# Mutating a nanobody against a RelE/ParE family toxin

The target was a bacterial toxin of the RelE/ParE family, from a type II toxin-antitoxin system. The binding site spanned its N-terminal strand, the helical surface beside it, a short segment further along the chain and the C-terminal tail. The binder was a nanobody of 121 residues.

Target sequence: MAYRIQFTRDGLKDAKALPRNVKNSLARELKAILARNPTSSSEALREPLAGWRTFHWGKYRVVFKLYDDLQIIAVAGIGKHSSHAIQDIYKRLEELAKTGRLAEKIVAALRGFSESEK

Starting nanobody: QVQLVESGGGLVQAGGSLRLSCAASGFTEDVWRMEWYRQAPGKEREGVASIWTGGHGTRYADSVKGRFTISRDNAKNTVYLQMNSLKPEDTAVYYCNVNSGGLFEEPKNYWGQGTQVTVSA

Backbone model:
């Protein structure tokens, strides 16, 4: 059964900034490979980002966390390998991990219904 | 093009059961969520149950937990709501909602016309 891919605000911003052809190809690859085999198709990051993973696709890296109990993939950023963009993603994740707020942002998005109660 | 066809509503005595269905068709993008909402007279519409693609990640309103079960047939793009141990308080128009969109796009919500469920004391 495939994992759901969910984006943080920053992750979605990174995805929307990709050239259209890259975005379309990456979407297909994320659905075909990462969503179906998230652990075997990605690499675990080390301290201080233990618990985070990267999916390698060409010159791009997709930085994400698995929530196995919810079967979701939370994408926090997309950047080119060995660039300031990927370094900025890692710095943001370290700050969020220190504050303990990352899990709440993603879980809150999954706890609500797609429309507010009306 | 997009069509949501709800069925299964009706009149039932308290303690009874009903099964609602919502067949979804005409979507050109992936369907991410299928949900049931309800609206009783004089009240705001509220979420009842939610299911993500693949049948994982279900969610229920507290008032229906343990009594209602949402399920999905991915091959038919159909969502079901099994309603057991019905109470007069469950009386409402029940709406199907489908959330659909591309992976990197803001998803859109589509609504059915609703089906009436009436639970008599």
């Amino acid at each position: 059964m495939a994992y759901r891919i969910q984006f943080t605000r920053d992750g979605l911003k990174d995805a929307k900034a990709l050239p259209r052809n890259v975005k379309n190809s990456l979407a297909r690859e994320l659905k075909a490979i990462l969503a179906r085999n998230p652990t075997s198709s990605s690499e675990a990051l080390r301290e201080p980002l233990a618990g985070w993973r990267t999916f390698h696709w060409g010159k791009y890296r997709v930085v994400f966390k698995l929530y196995d109990d919810l079967q979701i993939i939370a994408v926090a950023g997309i950047g080119k390998h060995s660039s300031h963009a990927i370094q900025d993603i890692y710095k943001r994740l370290e700050e969020l991990a220190k504050t303990g707020r990352l899990a709440e942002k993603i879980v809150a998005a999954l706890r609500g219904f797609s429309e507010s109660e009306k | 093009q997009v069509q949501l066809v709800e069925s299964g509503g009706g009149l039932v005595q308290a303690g009874g059961s009903l099964r609602l269905s919502c067949a979804a068709s005409g979507f050109t993008e992936d369907v991410w969520r299928m949900e049931w909402y309800r609206q009783a007279p004089g009240k705001e519409r509220e979420g009842v149950a939610s299911i993500w693609t693949g049948g994982h990640g279900t969610r229920y309103a507290d008032s229906v937990k343990g009594r209602f079960t949402i399920s999905r047939d991915n091959a038919k793009n159909t969502v079901y709501l099994q309603m057991n141990s019905l109470k007069p308080e469950d009386t409402a128009v029940y709406y199907c909602n489908v959330n659909s969109g591309g992976l990197f796009e803001e998803p859109k919500n589509y609504w059915g016309q609703g089906t009436q469920v009436t639970v008599s004391a």

No experimental measurements stand behind these structures or binding outcomes; all are predictions. Residues are numbered sequentially along each chain, not by an antibody scheme. Every mutation was made in the nanobody, on the best design so far.

Candidate 1 combined p.Trp52Tyr + p.Gly54Arg in CDR2. Trp52 had rested against the target's Arg4 and Leu110, while Gly54 only grazed its Met1. With both mutations on the binder, predicted affinity increased relative to the starting design, and both were carried forward. Tyr52 contacted the target's Leu70, Ile72 and Leu110 and hydrogen-bonded to the Leu110 backbone. Arg54 lay along the target's Met1, Arg4 and Gln71 and bonded to its Ala2 backbone. The binder's Gly55 gained a backbone hydrogen bond to target Gln71, and its Asp30 switched salt-bridge partner from target Lys31 to Arg4. CDR2 seemed better anchored, though neither mutation could be credited alone.

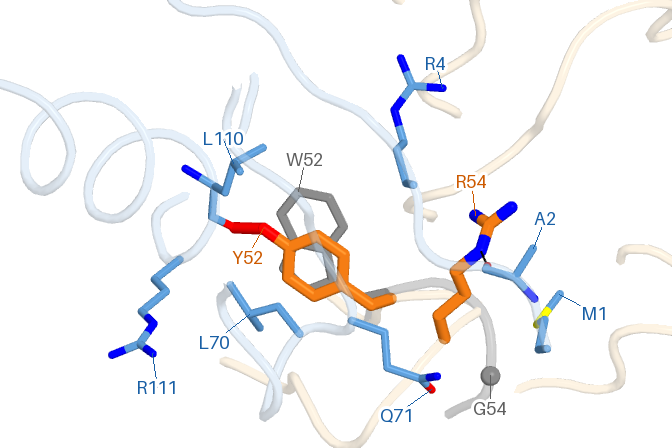
The p.Trp52Tyr + p.Gly54Arg site near target Met1, Arg4, Leu70 and Leu110, with the old binder laid onto the new pose, old side chains gray, new ones orange and target residues blue. Here and below, any dashes link polar atoms that lie close in one sampled model; the discussion ignores those that don't recur across predictions.

Candidate 2 carried p.Phe104Gln in CDR3, where the phenylalanine had nestled among the target's Phe7, Ala15, Lys23 and Ala27. Given this mutation, binding was expected to be greatly diminished. No reliable pose emerged. A polar amide was probably a poor substitute for an aromatic ring on this largely nonpolar surface.

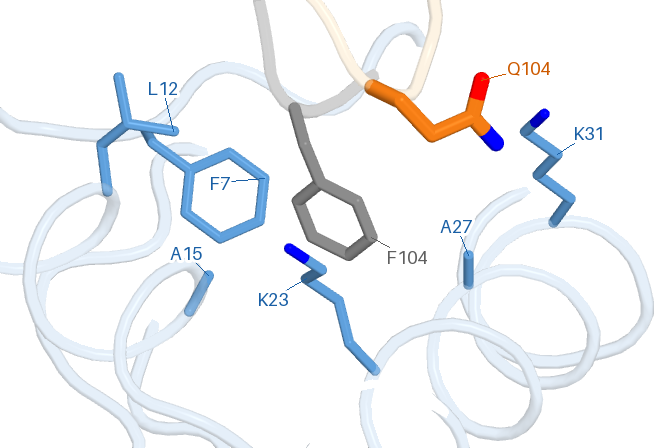
The p.Phe104Gln variant laid onto the earlier pose, beside target Phe7, Ala15, Lys23 and Ala27.

Candidate 3 introduced p.Thr53His at a CDR2 position that had made no consistent contact with the target. By prediction, the variant may well bind less tightly than the best design so far. His53 reached target Arg4, but the binder's Arg54 lost its contacts with target Arg4 and Ala2, and Gly55 lost its bond to target Gln71. The larger ring apparently gained its contact by unsettling its neighbours.

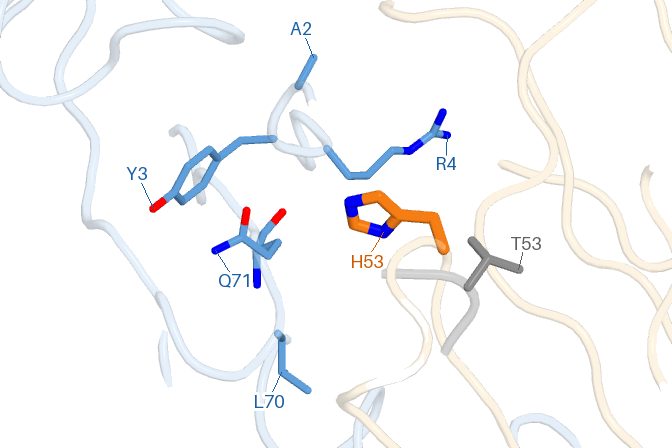
The p.Thr53His site with target Ala2, Arg4 and Gln71.

Candidate 4 carried p.Gly55Tyr, replacing the CDR2 glycine whose backbone had bonded to target Gln71. In silico, the mutation should sharply lower affinity. The complex could not be modelled with confidence. Glycine fits tight spaces and adopts backbone angles that other residues resist, and the loop may have needed either property.

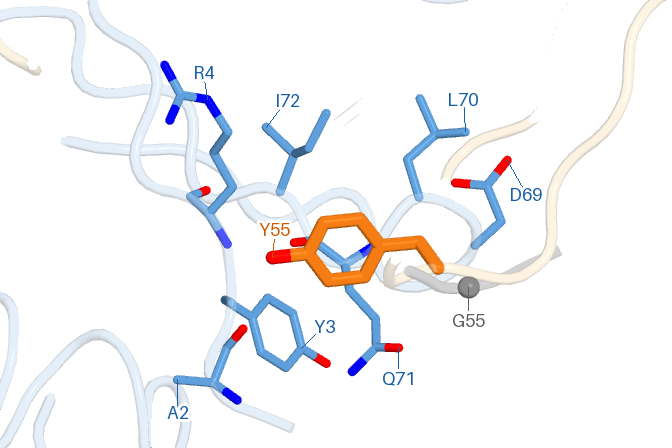
The p.Gly55Tyr variant laid onto the earlier pose, near target Asp69, Leu70 and Gln71.

Candidate 5 combined p.Ala49Tyr + p.Arg54Leu. Framework residue Ala49 had only brushed target Phe113, while Arg54 had contacted target Met1, Arg4 and Gln71 and bonded to the Ala2 backbone. Benchmarked against the best design so far, the variant ranked far lower for predicted binding, and its placement was uncertain. Tyrosine may have crowded the framework, and leucine offers no side-chain hydrogen bond; either or both could have been responsible.

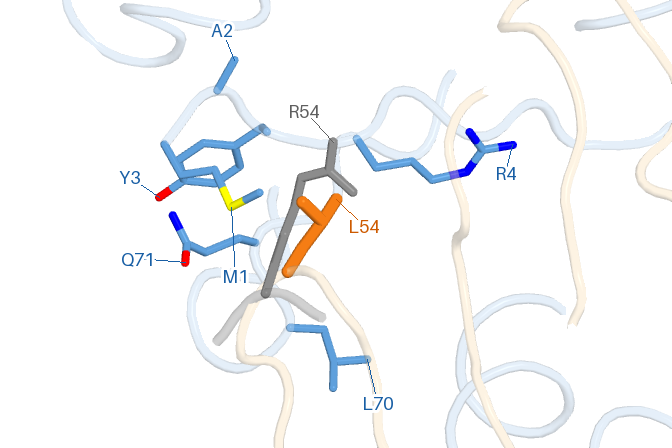
The p.Arg54Leu site with the variant laid onto the earlier pose, near target Met1, Ala2, Arg4 and Gln71.

Candidate 6 combined p.Tyr52Phe + p.Asn99Leu. Tyr52 had contacted target Leu70, Ile72 and Leu110 and bonded to the Leu110 backbone, while Asn99 in CDR3 had bonded to target Ser114. Against the target, the modelled variant performed worse than the best design so far. Phe52 touched target Leu70, Leu110 and Arg111, and Leu99 also met Leu110. Both original hydrogen bonds disappeared, as did the salt bridge from binder Asp30 to target Arg4. The nonpolar contacts seemingly did not repay these losses, but the cost could not be divided between the mutations.

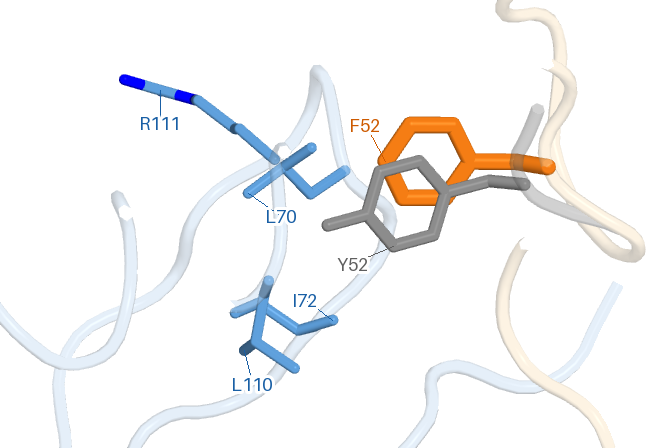
The p.Tyr52Phe site in the double mutant, with target Leu70, Ile72, Leu110 and Arg111.

Candidate 7 combined p.Gly102Ala + p.Leu103Gly in CDR3. Gly102 had skimmed target Arg4, and Leu103 had sat among target Ile5, Phe7, Ala27 and Lys31. With this pair on the binder, computed affinity decreased. Ala102 leaned against target Arg4, Gly103 made a backbone-to-backbone hydrogen bond with target Ile5, and binder Glu106 gained a salt bridge to target Lys16. Losing the leucine's hydrophobic contacts plausibly outweighed these gains, although that mutation was not tested alone.

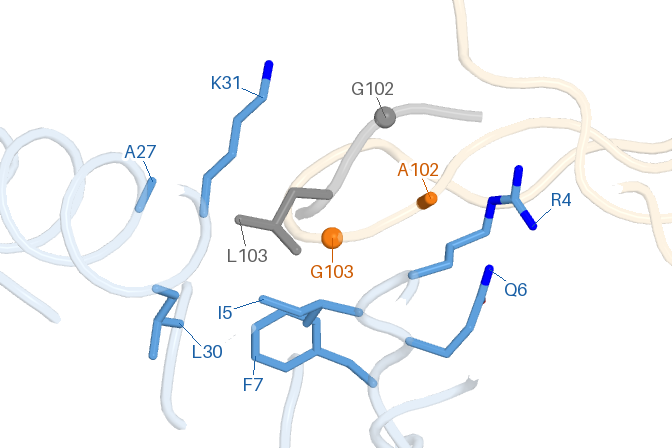
The p.Gly102Ala + p.Leu103Gly site with target Arg4, Ile5, Phe7, Ala27 and Lys31.

Candidate 8 carried p.Arg54Asp, reversing the charge of the residue that had lain along target Met1, Arg4 and Gln71 and bonded to Ala2. Given this mutation, the expected binding was much diminished, with no trustworthy pose. An acid might have seemed a natural partner for target Arg4. However, aspartate lacks arginine's reach and hydrogen-bond donors, and it may have been costly to bury here.

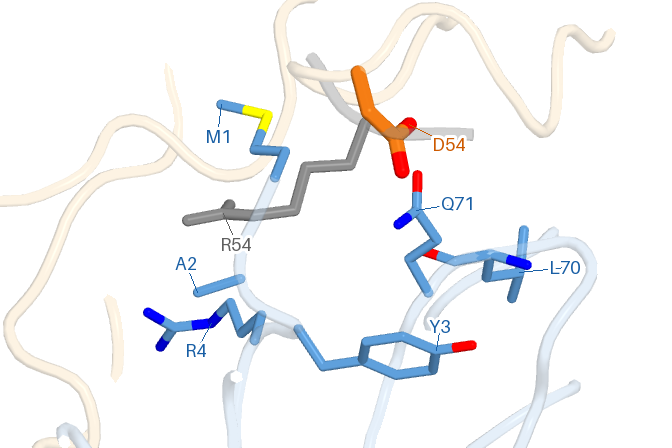
The p.Arg54Asp variant laid onto the earlier pose, near target Met1, Ala2, Arg4 and Gln71.

Candidate 9 introduced p.Gly55Glu at the glycine that had bonded through its backbone to target Gln71. The variant may well bind far less tightly than the best design so far, according to the prediction, which settled on no convincing arrangement. Repulsion from target Asp69 was possible, but neutral tyrosine had also fared badly. A need for glycine itself was the simpler inference.

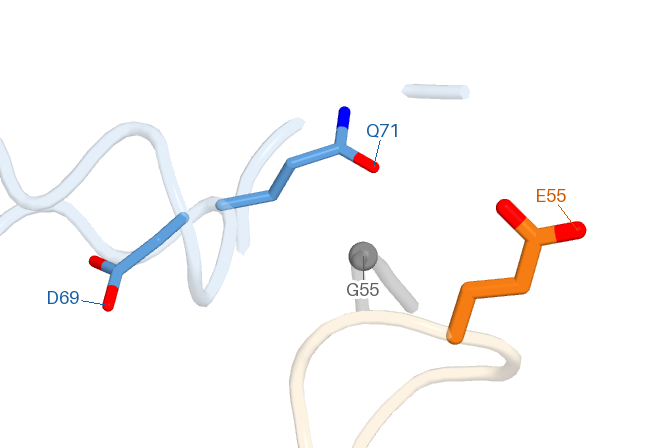
The p.Gly55Glu variant laid onto the earlier pose, beside target Asp69 and Gln71.

Candidate 10 carried p.Phe104Leu, putting an aliphatic side chain where the ring had met target Phe7, Ala15, Lys23 and Ala27. In silico, this should lower affinity substantially. The binder's position on the target was left unresolved. Together with the glutamine result, this suggested that hydrophobicity was not enough, and that the ring's size or flat shape mattered.

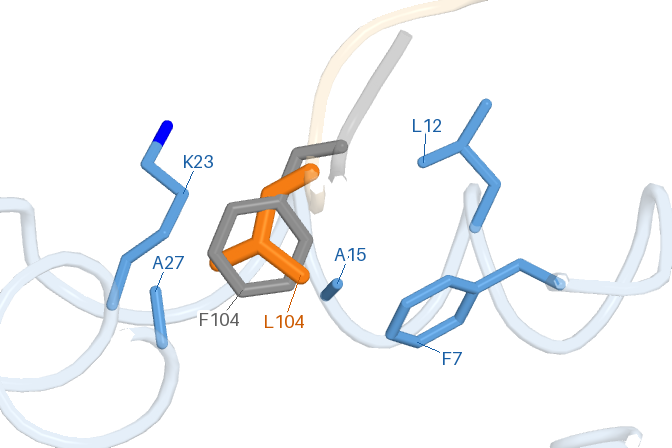
The p.Phe104Leu site with target Phe7, Ala15, Lys23 and Ala27.

Candidate 11 combined p.Asp30Tyr + p.Phe104Val. Asp30 in CDR1 had formed a salt bridge with target Arg4, and Phe104 had occupied the patch around target Phe7 and Ala15. Compared with the best design so far, the variant ranked much lower for predicted binding and gave no dependable pose. Removing the ring could have sufficed, judging by the other mutations at position 104, so the importance of Asp30 remained open.

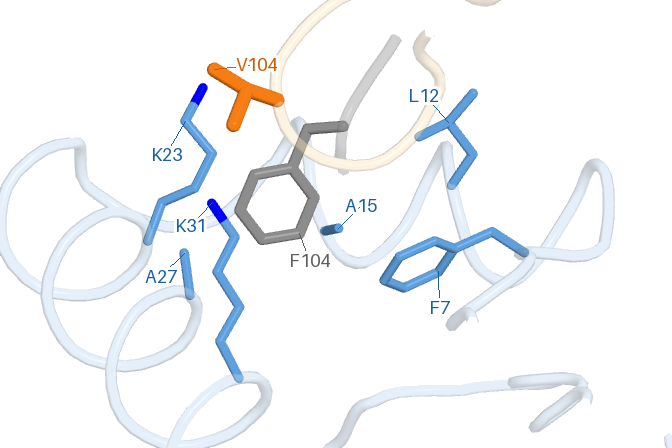
The p.Phe104Val site with the variant laid onto the earlier pose, near target Phe7, Ala15, Lys23 and Ala27.

Candidate 12 carried p.Leu103Ile, exchanging the leucine beside target Ile5, Phe7, Ala27 and Lys31 for its isomer. The modelled variant performed worse against the target than the best design so far. Ile103 kept most of those partners but traded target Phe7 for Leu30. Isoleucine branches closer to the backbone, which probably suited the shape of this hollow less well.

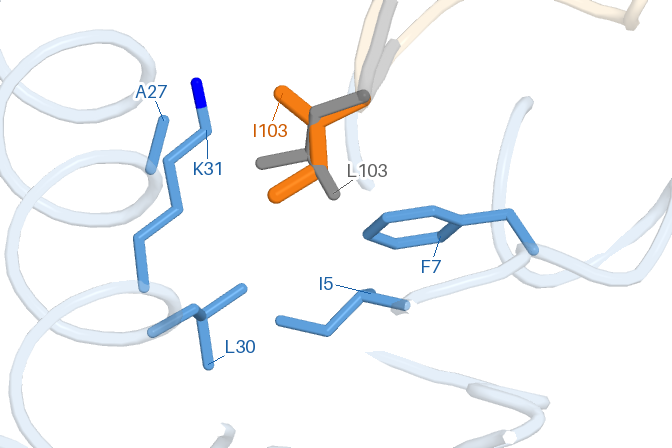
The p.Leu103Ile site with target Ile5, Phe7, Ala27, Leu30 and Lys31.

Candidate 13 tested p.Tyr52Phe alone, removing the hydroxyl from the residue that had contacted target Leu70, Ile72 and Leu110 and bonded to the Leu110 backbone. With this mutation on the binder, predicted affinity decreased. Phe52 kept the same nonpolar partners but lost the hydrogen bond, and the binder's Arg33 also lost its bond to that backbone. The hydroxyl therefore appeared to matter, perhaps by steadying this part of the target.

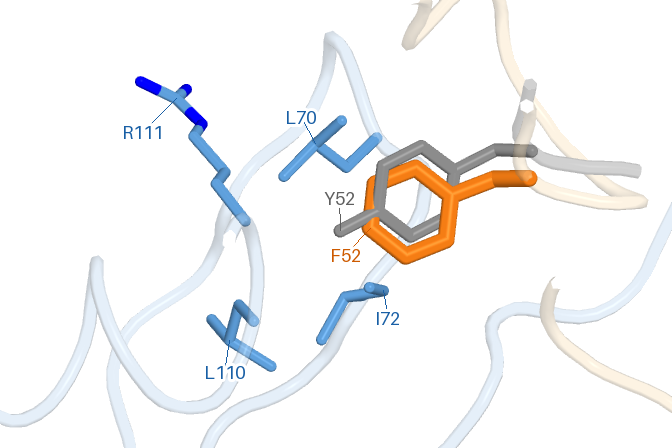
The single p.Tyr52Phe mutation with target Leu70, Ile72, Leu110 and Arg111.

Candidate 14 introduced p.Asn109Ser in CDR3. The asparagine had hydrogen-bonded to target Ser114 and Glu115 and rested against Glu115. Given this mutation, binding was expected to improve, and it was carried forward. Ser109 retained only a hydrogen bond to target Glu115. A smaller polar residue may have fitted more easily beside the tail, but the contacts did not explain the gain.

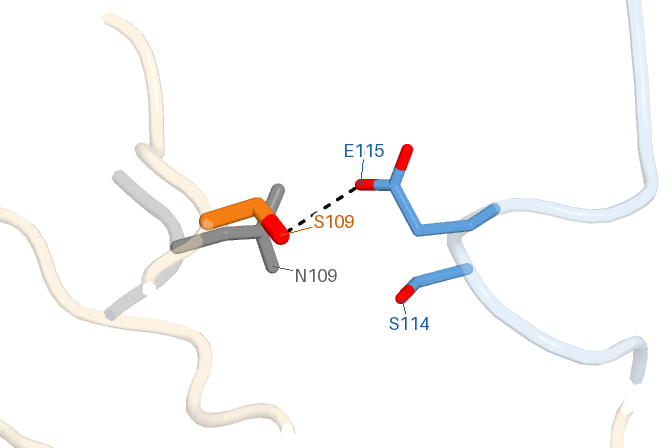
The p.Asn109Ser site with target Ser114 and Glu115.

Candidate 15 carried p.Pro107Ser in CDR3, where the proline had made only glancing contact with target Arg4 and Gln6. By prediction, the variant may well bind more tightly than the best design so far, and the mutation was kept. Ser107 itself hardly met the target, just brushing Arg4. Elsewhere, binder Arg33 gained a bond to the target's Ala109 backbone and binder Asn97 gained one to target Ser114, while binder Ser109 lost its bond to target Glu115. The benefit was probably indirect, perhaps from a less constrained loop.

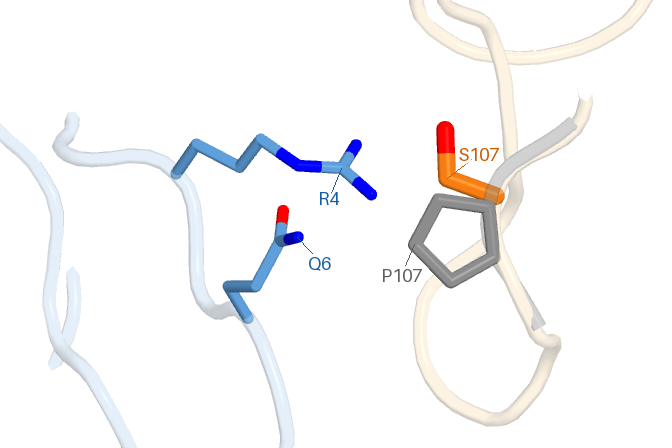
The p.Pro107Ser site with target Arg4 and Gln6.

Candidate 16 combined p.Ala49Pro + p.Leu103Asp. Ala49 had lain at the edge of target Phe113, and Leu103 among target Ile5, Phe7, Ala27 and Lys31. In silico, the pair should greatly lower affinity. No credible complex was obtained. Proline could have distorted the framework strand, and aspartate would have put a charge on a hydrophobic patch, but their effects were not separated.

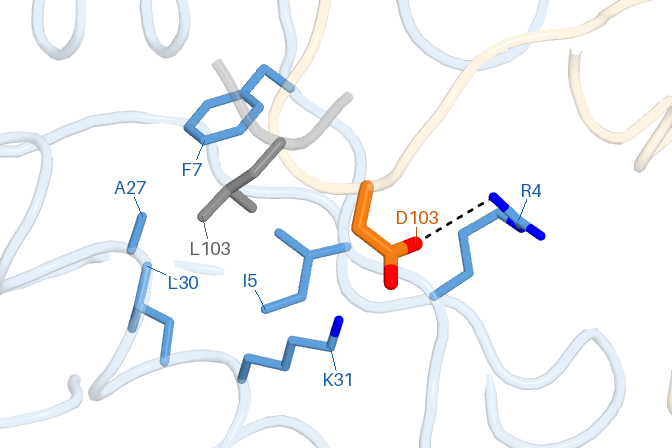
The p.Leu103Asp site with target Ile5, Phe7, Ala27 and Lys31.

The best design overall was candidate 15, carrying p.Trp52Tyr + p.Gly54Arg + p.Pro107Ser + p.Asn109Ser. Its predicted binding ranked far above that of the starting design, although its interface was modelled with only moderate confidence.

Final nanobody: QVQLVESGGGLVQAGGSLRLSCAASGFTEDVWRMEWYRQAPGKEREGVASIYTRGHGTRYADSVKGRFTISRDNAKNTVYLQMNSLKPEDTAVYYCNVNSGGLFEESKSYWGQGTQVTVSA

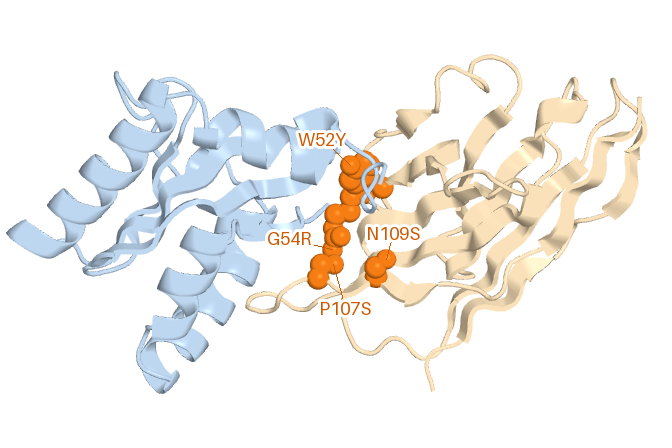
The whole final complex, with the target pale blue, the binder pale orange and the side chains that differ from the start shown as orange spheres.

The predictions favored a binder that covered the target's hydrophobic surface around Ile5, Phe7, Ala15 and Ala27 with leucine at position 103 and phenylalanine at 104. In CDR2, they favored tyrosine at 52, offering a ring to target Leu70 and Ile72 and a hydroxyl to the Leu110 backbone. They also favored a long hydrogen-bond donor, arginine, at 54 beside the target's N terminus, and glycine at 55 next to target Gln71. Serine was preferred at binder positions 107 and 109, for less certain reasons. The binder's Arg33, Glu35 and Tyr37 held the target's tail from Gly112 to Glu115, but were never varied.

The mutations to avoid, on these predictions, were smaller or polar replacements for the binder's Phe104, reshaping Leu103, removing the Tyr52 hydroxyl, and placing histidine at 53, an acid at 54 or a side chain at 55. Bulk or proline at framework position 49 was suspect, though tested only alongside other mutations.